# Mutations in a minibinder against an archaeal KaiC-like protein

The target was a KaiC-like domain-containing protein from Archaea.

Target sequence: MKLWQANLDGSSIHLAVEGSCGGTTLGLQMAKQAISDGGRVLWASPEMPDATRFSQIFSDISLTESSRFHAMNLVGNVDQALDSLRKTATALPNVSLVVLDDYCPESGQIPGDVVAAVNKLIAKTSWTTLLISKGGVSMESKEPLNARSRNKINADEVWLLTRPNSDSKRVLFTPESQTPLRLVEEGFIH

Starting minibinder: MTEKERQIEETKEMYEELFEIAKKNEKEVLRVLIDQLEFLIKNSIKELSDFGKKLKKKVEKELQ

Backbone model:
Amino acid sequence: MKLWQANLDGSSIHLAVEGSCGGTTLGLQMAKQAISDGGRVLWASPEMPDATRFSQIFSDISLTESSRFHAMNLVGNVDQALDSLRKTATALPNVSLVVLDDYCPESGQIPGDVVAAVNKLIAKTSWTTLLISKGGVSMESKEPLNARSRNKINADEVWLLTRPNSDSKRVLFTPESQTPLRLVEEGFIH
Amino acid sequence: MTEKERQIEETKEMYEELFEIAKKNEKEVLRVLIDQLEFLIKNSIKELSDFGKKLKKKVEKELQ
């Protein structure tokens, strides 16, 4: 079994996910990787990550290591919430990954104030940022999925996570590759 | 001391350090720490959950 790993190099990543693909799981797997490398993770979402899923992904991580995973609720004014996240990421030692999950409406254009706040968050950072949102229908594109507001969010990379035709099979599209993966209890494996 | 007991103590020390850092920063950092402690309280072993409840009260007092 070979767990998928990301290159956590300080880039910002706009991850668009097909429904029921496991975007949150991909984010948690990257968080485990960051923590295993000695880093600290800030995770921001409207609801805390599912405890069972967190425990599954982090099952081989020590109690001390898993305590470097910091969850934050995205509530209230989005600009203030993301400003608080940026201030915290700057204040805490060794933050290497910041994740925004479920930070925008499930469909339609991403609101302009959300786009503006996200662009402030991802500007000139030393940490990797992962922005997880549902993708839109690709009507006339050769891409399998639309990353909503792709031309307005200034992320370094756009990733697409798709489920082509089975419960466990996934394909992760990055600028450099198309990687077949399987989603299991431990996360994404090759 | 067992490895588990050592990890519990290191984790408590880490959170106390985060509180000291948050006190020296803007109140928004304290609010984020409250969210993290709520996550700890809900999802960790009993000893860390109990610790989290005590520390959360201290953070809330500082935030006011």
């Amino acid at each position: 079994m070979k767990l998928w790993q990301a290159n956590l190099d300080g880039s910002s990543i706009h991850l668009a996910v097909e429904g029921s693909c496991g975007g949150t799981t991909l984010g948690l797997q990257m968080a485990k990787q960051a923590i295993s490398d000695g880093g600290r993770v800030l995770w921001a979402s409207p609801e805390m990550p599912d405890a069972t899923r967190f425990s599954q992904i982090f099952s081989d991580i020590s109690l001390t290591e898993s305590s470097r995973f910091h969850a934050m609720n995205l509530v209230g004014n989005v600009d203030q919430a993301l400003d608080s996240l940026r201030k915290t990421a700057t204040a805490l030692p060794n933050v290497s990954l910041v994740v925004l999950d479920d930070y925008c409406p499930e469909s339609g254009q991403i609101p302009g104030d959300v786009v503006a706040a996200v662009n402030k968050l991802i500007a000139k950072t030393s940490w990797t940022t992962l922005l997880i949102s549902k993708g839109g229908v690709s009507m006339e594109s050769k891409e399998p999925l639309n990353a909503r507001s792709r031309n307005k969010i200034n992320a370094d990379e756009v990733w697409l996570l798709t489920r082509p035709n089975s419960d466990s099979k996934r394909v992760l599209f990055t600028p450099e590759s198309q990687t077949p993966l399987r989603l299991v209890e431990e996360g994404f494996i090759h | 001391m067992t490895e588990k007991e050592r990890q519990i103590e290191e984790t408590k020390e880490m959170y106390e350090e985060l509180f000291e850092i948050a006190k020296k920063n803007e109140k928004e950092v304290l609010r984020v720490l409250i969210d993290q402690l709520e996550f700890l309280i809900k999802n960790s072993i009993k000893e860390l959950s109990d610790f989290g409840k005590k520390l959360k009260k201290k953070v809330e007092k500082e935030l006011q």

All structures here were modelled, so every effect on binding is a prediction rather than a measurement.

## Round 1: Ile21Ala and Asp35Glu

With Ile21Ala and Asp35Glu, predicted binding dropped far below that of the starting design, which remained the baseline. Ile21, in the binder's first helix, had rested against target Pro93, which alanine hardly reached. Asp35, in the second helix, had lain against target Met72 and hydrogen-bonded to the backbone of Asn73. Glutamate kept the charge but lost that bond, perhaps because its extra carbon misplaced the carboxylate. Binder Phe39 also lost target Phe54. Either mutation, or both, could have caused the drop.

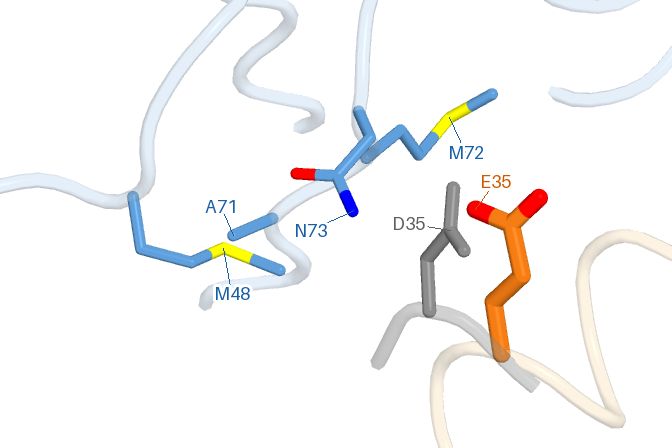
Asp35Glu, with the old side chain in gray, the new one in orange, and target Met48, Ala71, Met72 and Asn73 in blue. The close-ups each come from a single predicted structure, whose polar contacts are dashed; the discussion ignores those that don't recur across predictions.

## Round 2: Val32Ile and Ser44Met

As a variant of the baseline, the design with Val32Ile and Ser44Met was a weaker predicted binder, and it was dropped. In the binder's second helix, Ile32 kept valine's contacts with target Met72 and Thr88 and added Ser84, which also gained a hydrogen bond from binder Glu28. Ser44, in a binder loop, had grazed target Leu63, whereas methionine found no lasting partner. These contacts did not readily explain the decline.

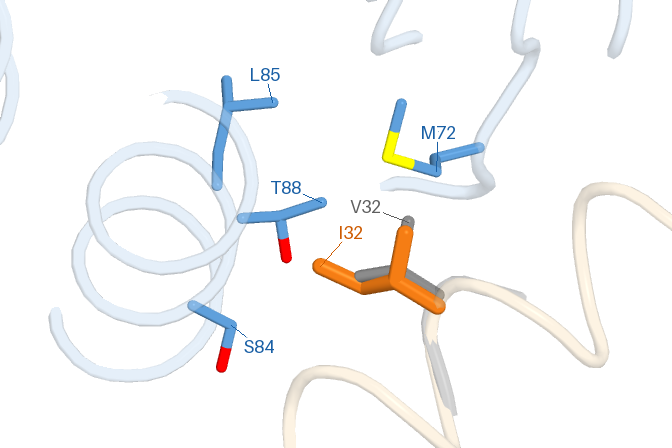
Val32Ile beside target Met72, Ser84, Leu85 and Thr88.

## Round 3: Glu28Ser and Asn43Leu

The main finding for Glu28Ser with Asn43Leu was that the pair strengthened the modelled interaction. The mutations sat at opposite ends of the binder's second helix. Ser28 touched target Ser84, as glutamate had. Binder Asn43 had only brushed target Ala51, but leucine settled against both Ala51 and Phe54. A nonpolar side chain plausibly suited that hydrophobic patch better than an amide, although neither mutation was tested alone. Binder Met14, Leu18 and Asn25 also gained contacts with target Thr64, His70 and Ala91, respectively. Both mutations entered the baseline.

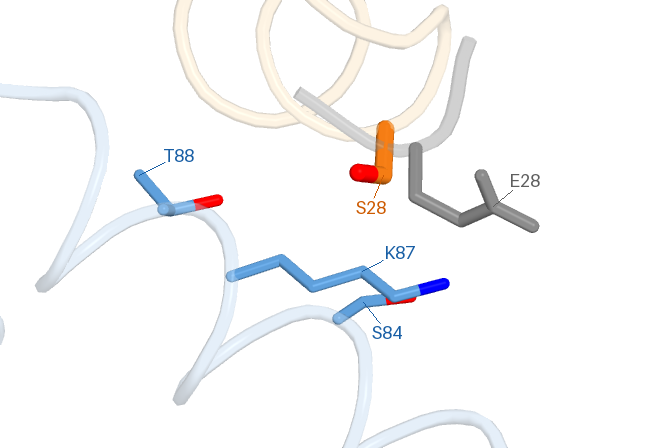
Glu28Ser with target Ser84, Lys87 and Thr88.

## Round 4: Asn25Met

In the Asn25Met variant, the predicted association with the target was much weaker than in the baseline. Both side chains touched target Ala91 from the loop between the binder's first two helices. The losses came elsewhere, as binder Met14, Leu18 and Ser28 parted from target Thr64, His70 and Ser84, respectively. Asparagine often supports tight turns, so it may have helped this loop position the helices. Asn25 was retained.

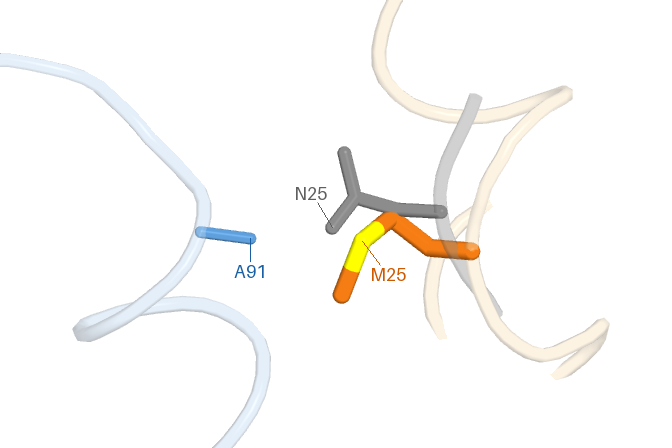
Asn25Met next to target Ala91.

## Round 5: Ser28Ala

Computed binding placed Ser28Ala about level with the baseline. Alanine touched target Ser84 just as serine had, suggesting that the binder's hydroxyl group was dispensable here. Contacts along the first helix shifted without apparent net cost: binder Gln7 moved against target Leu63, while binder Met14, Tyr15 and Leu18 lost contacts. The baseline kept Ser28.

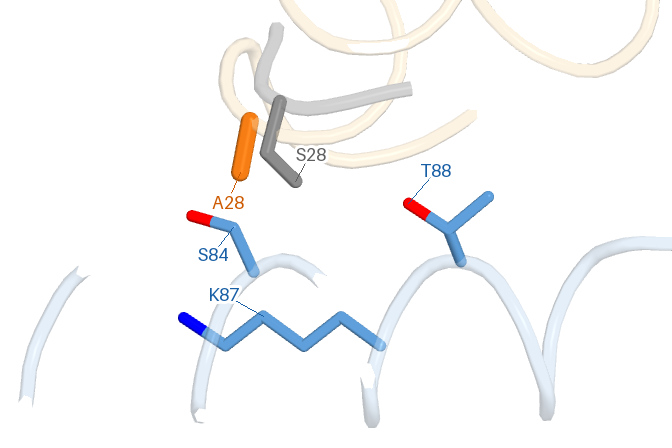
Ser28Ala near target Ser84, Lys87 and Thr88.

## Round 6: Leu48Trp

Given Leu48Trp, predicted binding fell. From the binder's third helix, tryptophan met the same target residue as leucine, Leu63, and reached nothing new. Binder Gln7 lost its hydrogen bond to the backbone of that residue, and binder Met14 and Leu18 came away from target Thr64 and His70. The bulky ring may have disturbed the seating of the first helix. The mutation was discarded.

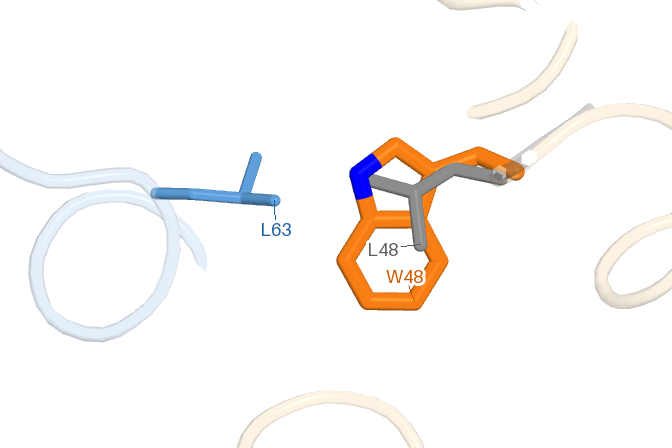
Leu48Trp alongside target Leu63.

## Round 7: Asp35Ala and Phe39Tyr

The variant carrying Asp35Ala and Phe39Tyr was predicted to be a weaker binder than the baseline and was set aside. Phe39, in the binder's second helix, had nestled among target Met48, Pro49, Phe54, Phe69 and Ala71. Tyrosine held no stable contact, possibly because its hydroxyl was costly to bury in that nonpolar pocket. Binder Ala35 gave up aspartate's contacts with target Met48 and Met72 and its hydrogen bond to the Asn73 backbone. The binder's pose shifted, and the effects of the two mutations could not be separated.

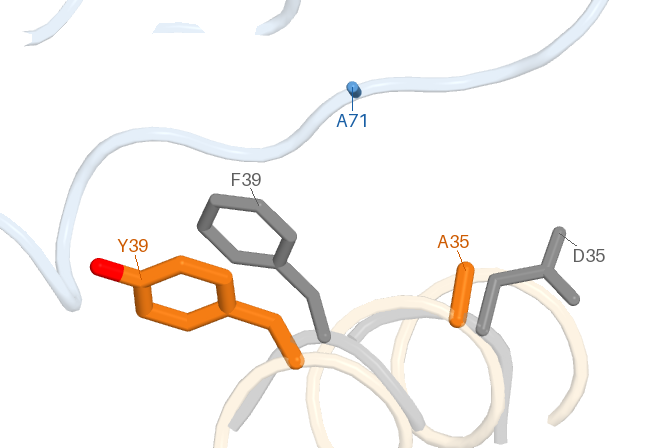
Phe39Tyr and Asp35Ala with target Ala71, the old binder overlaid on the new pose.

## Round 8: Thr11Ser and Phe39Leu

What stood out about Thr11Ser with Phe39Leu was that the pair greatly weakened the predicted interaction. Thr11, in the binder's first helix, had hydrogen-bonded to the backbone and side chain of target Thr64, while serine merely skimmed Leu63 and Thr64. Binder Leu39 had no persistent contact with the target. Hydrophobicity without the ring's size and shape may have been insufficient there, though the accompanying mutation left this uncertain. Neither was kept.

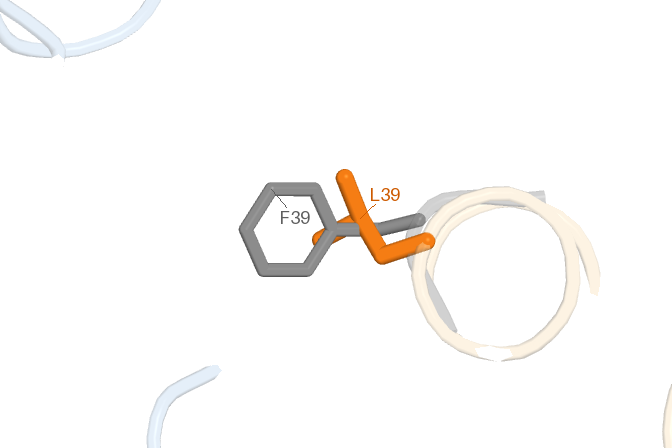
Phe39Leu, with the old binder overlaid on the new pose and no target residue near enough to draw.

## Round 9: Asn25Glu

In the Asn25Glu variant, the modelled hold on the target was weaker than in the baseline. Glutamate still touched target Ala91, but binder Met14 and Leu18 again lost target Thr64 and His70. Both a charged and a nonpolar replacement had now done worse, consistent with asparagine having a role in shaping the binder's loop. Asn25 stayed.

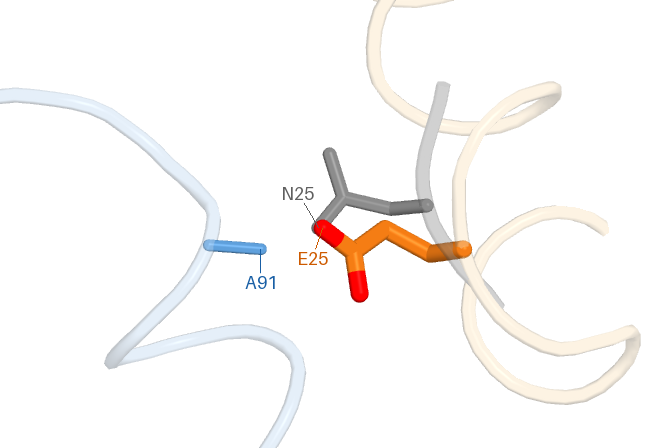
Asn25Glu beside target Ala91.

## Round 10: Phe39His

The prediction for Phe39His put it far below the baseline, which stood unchanged. Of the target pocket that phenylalanine had filled, histidine retained only a glancing contact with Met48. Binder Asp35 also lost its contact with that methionine. This single mutation isolated the importance of binder position 39. Histidine is aromatic but smaller and more polar, which probably made it a poor match for the hydrophobic lining.

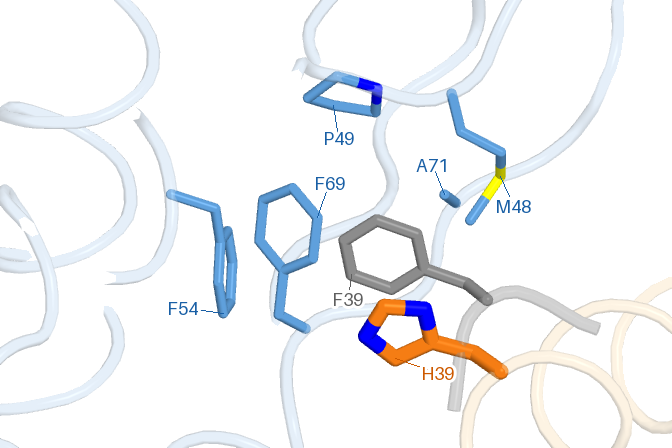
Phe39His with target Met48, Pro49, Phe54, Phe69 and Ala71.

## Round 11: Thr11Lys and Phe39His

With Thr11Lys and Phe39His together, expected binding dropped steeply from the baseline. Binder Lys11 exchanged threonine's hydrogen bonds to target Thr64 for bonds to Ser67 and the Leu63 backbone, while binder His39 made no lasting contact. Phe39His alone had already caused a large loss, so the lysine's own effect was unclear, beyond its failure to compensate. Both mutations were dropped.

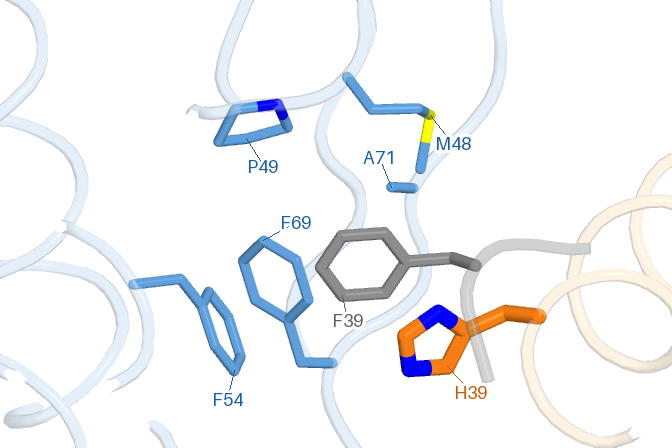
Phe39His in the double mutant, shown with target Met48, Pro49, Phe54, Phe69 and Ala71.

## Round 12: Glu26Asn and Leu43Ser

Relative to the baseline, the design with Glu26Asn and Leu43Ser was a much weaker predicted binder and was not carried forward. Glu26, in the binder's first loop, had formed a salt bridge with target Lys87, which the shorter, neutral asparagine scarcely reached. Binder Ser43 lost leucine's contacts with target Ala51 and Phe54, and nearby binder Phe39 lost target Pro49. The missing charge pair and the missing hydrophobic contact could each have contributed.

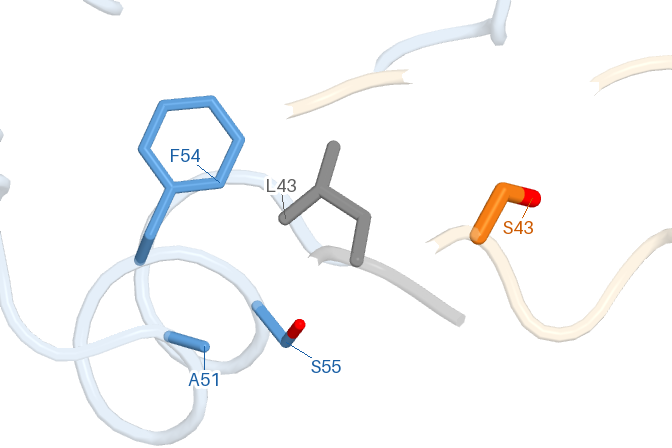
Leu43Ser near target Ala51, Phe54 and Ser55.

## Round 13: Gln7Glu

The thing to know about Gln7Glu was that it strengthened the predicted interaction. Near the start of the binder's first helix, glutamate preserved glutamine's contact with target Ser62 and its hydrogen bond to the Leu63 backbone. It also leaned against Leu63, while its own backbone no longer bonded to target Thr64. Farther away, binder Gln36 traded a hydrogen bond to the backbone of target Ala71 for bonds to His70 and the Ser67 backbone. No salt bridge appeared, so the contacts left the benefit of the charge unexplained. Glu7 joined the baseline.

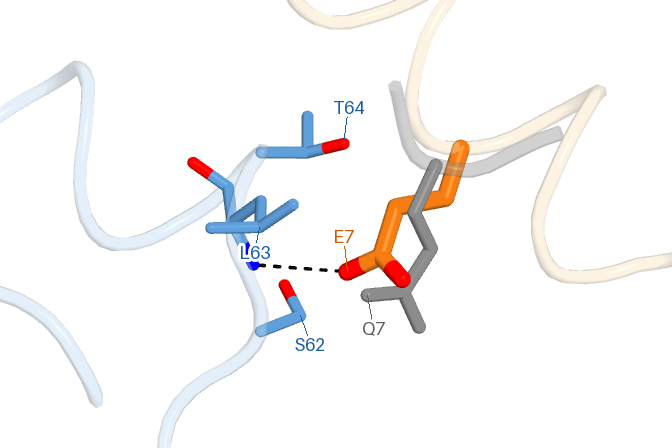
Gln7Glu alongside target Ser62, Leu63 and Thr64.

## Round 14: Gln36Phe

In the Gln36Phe variant, computed binding was far stronger than in the baseline. Gln36, midway along the binder's second helix, had hydrogen-bonded to target His70 and the backbones of Ser67 and Phe69. Phenylalanine gave up those bonds and fitted against target Leu42, His70, Ala71, Met72 and Thr88. Covering this largely nonpolar surface was probably worth more than hydrogen bonds that water could also supply. The new ring sat one helical turn from binder Phe39, and it became part of the baseline.

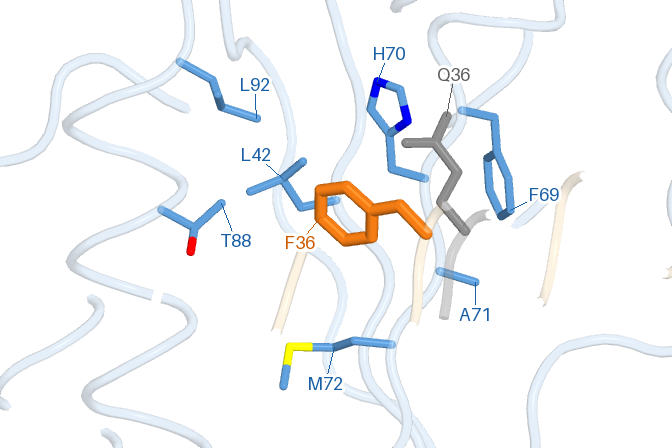
Gln36Phe among target Leu42, Phe69, His70, Ala71, Met72, Thr88 and Leu92.

## Round 15: Phe36Thr

Modelling of Phe36Thr against the target placed it below the baseline. Threonine touched and hydrogen-bonded to target His70 but lost the ring's contacts with Leu42, Ala71, Met72 and Thr88. As with glutamine, polar bonding seemed a poor substitute for broad nonpolar coverage. The binder kept Phe36.

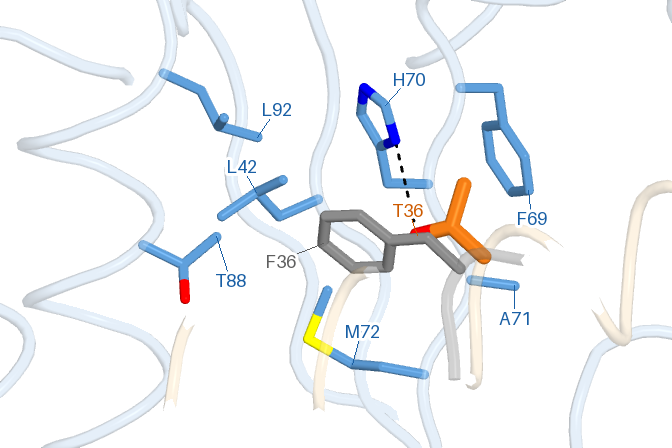
Phe36Thr with target Leu42, Phe69, His70, Ala71, Met72, Thr88 and Leu92.

## Round 16: Met14Glu

Given Met14Glu, predicted binding stayed roughly level with the baseline. Met14, in the binder's first helix, had lain against target Ser67 and His70, whereas glutamate formed salt bridges with target Arg40 and Arg68. The new charge pairs may only have offset the lost packing and the cost of stripping water from charged groups. Met14 was retained.

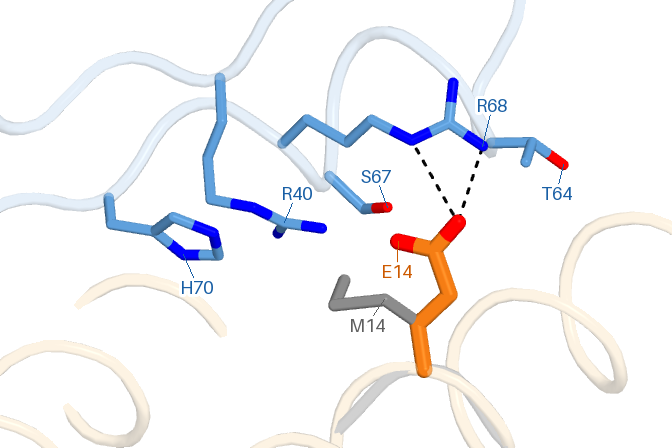
Met14Glu near target Arg40, Thr64, Ser67, Arg68 and His70.

## Round 17: Tyr15Ser and Phe36Thr

As a variant of the baseline, the design with Tyr15Ser and Phe36Thr was predicted to be a far weaker binder. Tyr15, in the binder's first helix, had pressed against target His70 and hydrogen-bonded to it, while serine had no consistent partner. Binder Thr36 bonded to target His70 and, backbone to backbone, to Ala71, but again lacked the ring's reach. Because Phe36Thr alone had cost less, Tyr15 appeared to matter, at least alongside Thr36. Neither mutation was adopted.

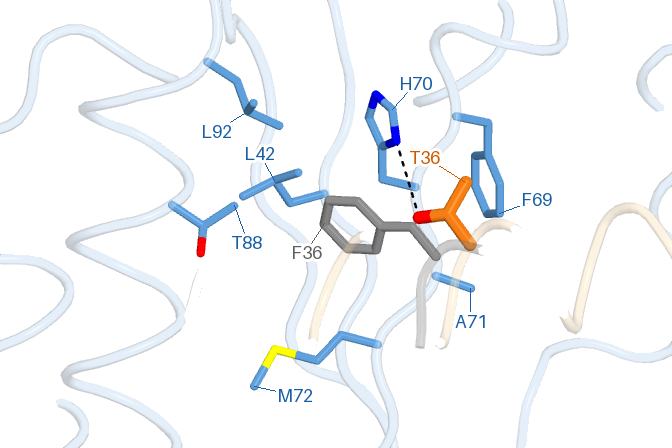
Phe36Thr in the double mutant, shown with target Leu42, Phe69, His70, Ala71, Met72, Thr88 and Leu92.

## The resulting design: Gln7Glu, Glu28Ser, Gln36Phe and Asn43Leu

The best design overall was the baseline established in round 14. Its predicted binding was far better than that of the starting design, and its interface was modelled with confidence.

Final sequence: MTEKEREIEETKEMYEELFEIAKKNEKSVLRVLIDFLEFLIKLSIKELSDFGKKLKKKVEKELQ

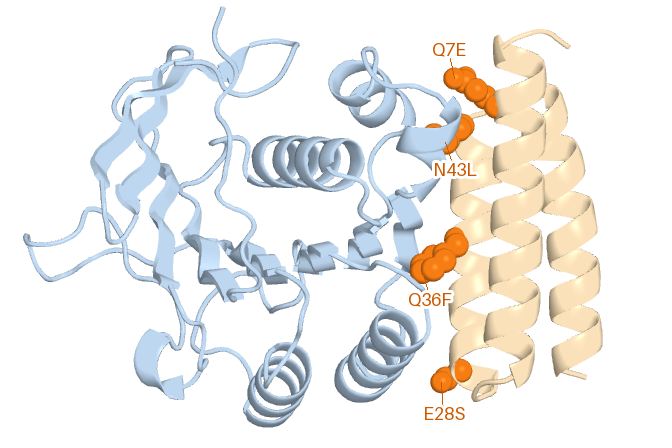
The whole final complex, with the target in pale blue, the binder in pale orange and the side chains changed from the start as orange spheres.

## What the predictions favored against this target

The predictions favored a row of large hydrophobic side chains on the binder's second helix. Phe36 covered the target's strand residues Leu42 and His70 to Met72, along with Thr88. Binder Phe39 filled the pocket of target Met48, Pro49, Phe54, Phe69 and Ala71. Single mutations supported both phenylalanines. Binder Leu43 extended the row to target Ala51 and Phe54, although its evidence came only from paired mutations.

Around that core, the predictions preferred glutamate at binder position 7, beside target Leu63, and asparagine in the loop at position 25. Paired mutations gave more tentative support to binder Tyr15 against target His70, binder Glu26 opposite target Lys87, and binder Asp35 at the backbone of target Asn73. Binder position 28 accepted serine or alanine, and position 14 accepted methionine or glutamate.

The changes to avoid, by these predictions, were polar side chains at binder position 36, methionine or glutamate at 25, and tryptophan at 48. Every variant that replaced binder Phe39 also fared worse, even with a similar side chain. New hydrogen bonds and salt bridges did not reliably improve predicted binding, and the largest gain came from laying an aromatic ring over nonpolar target surface.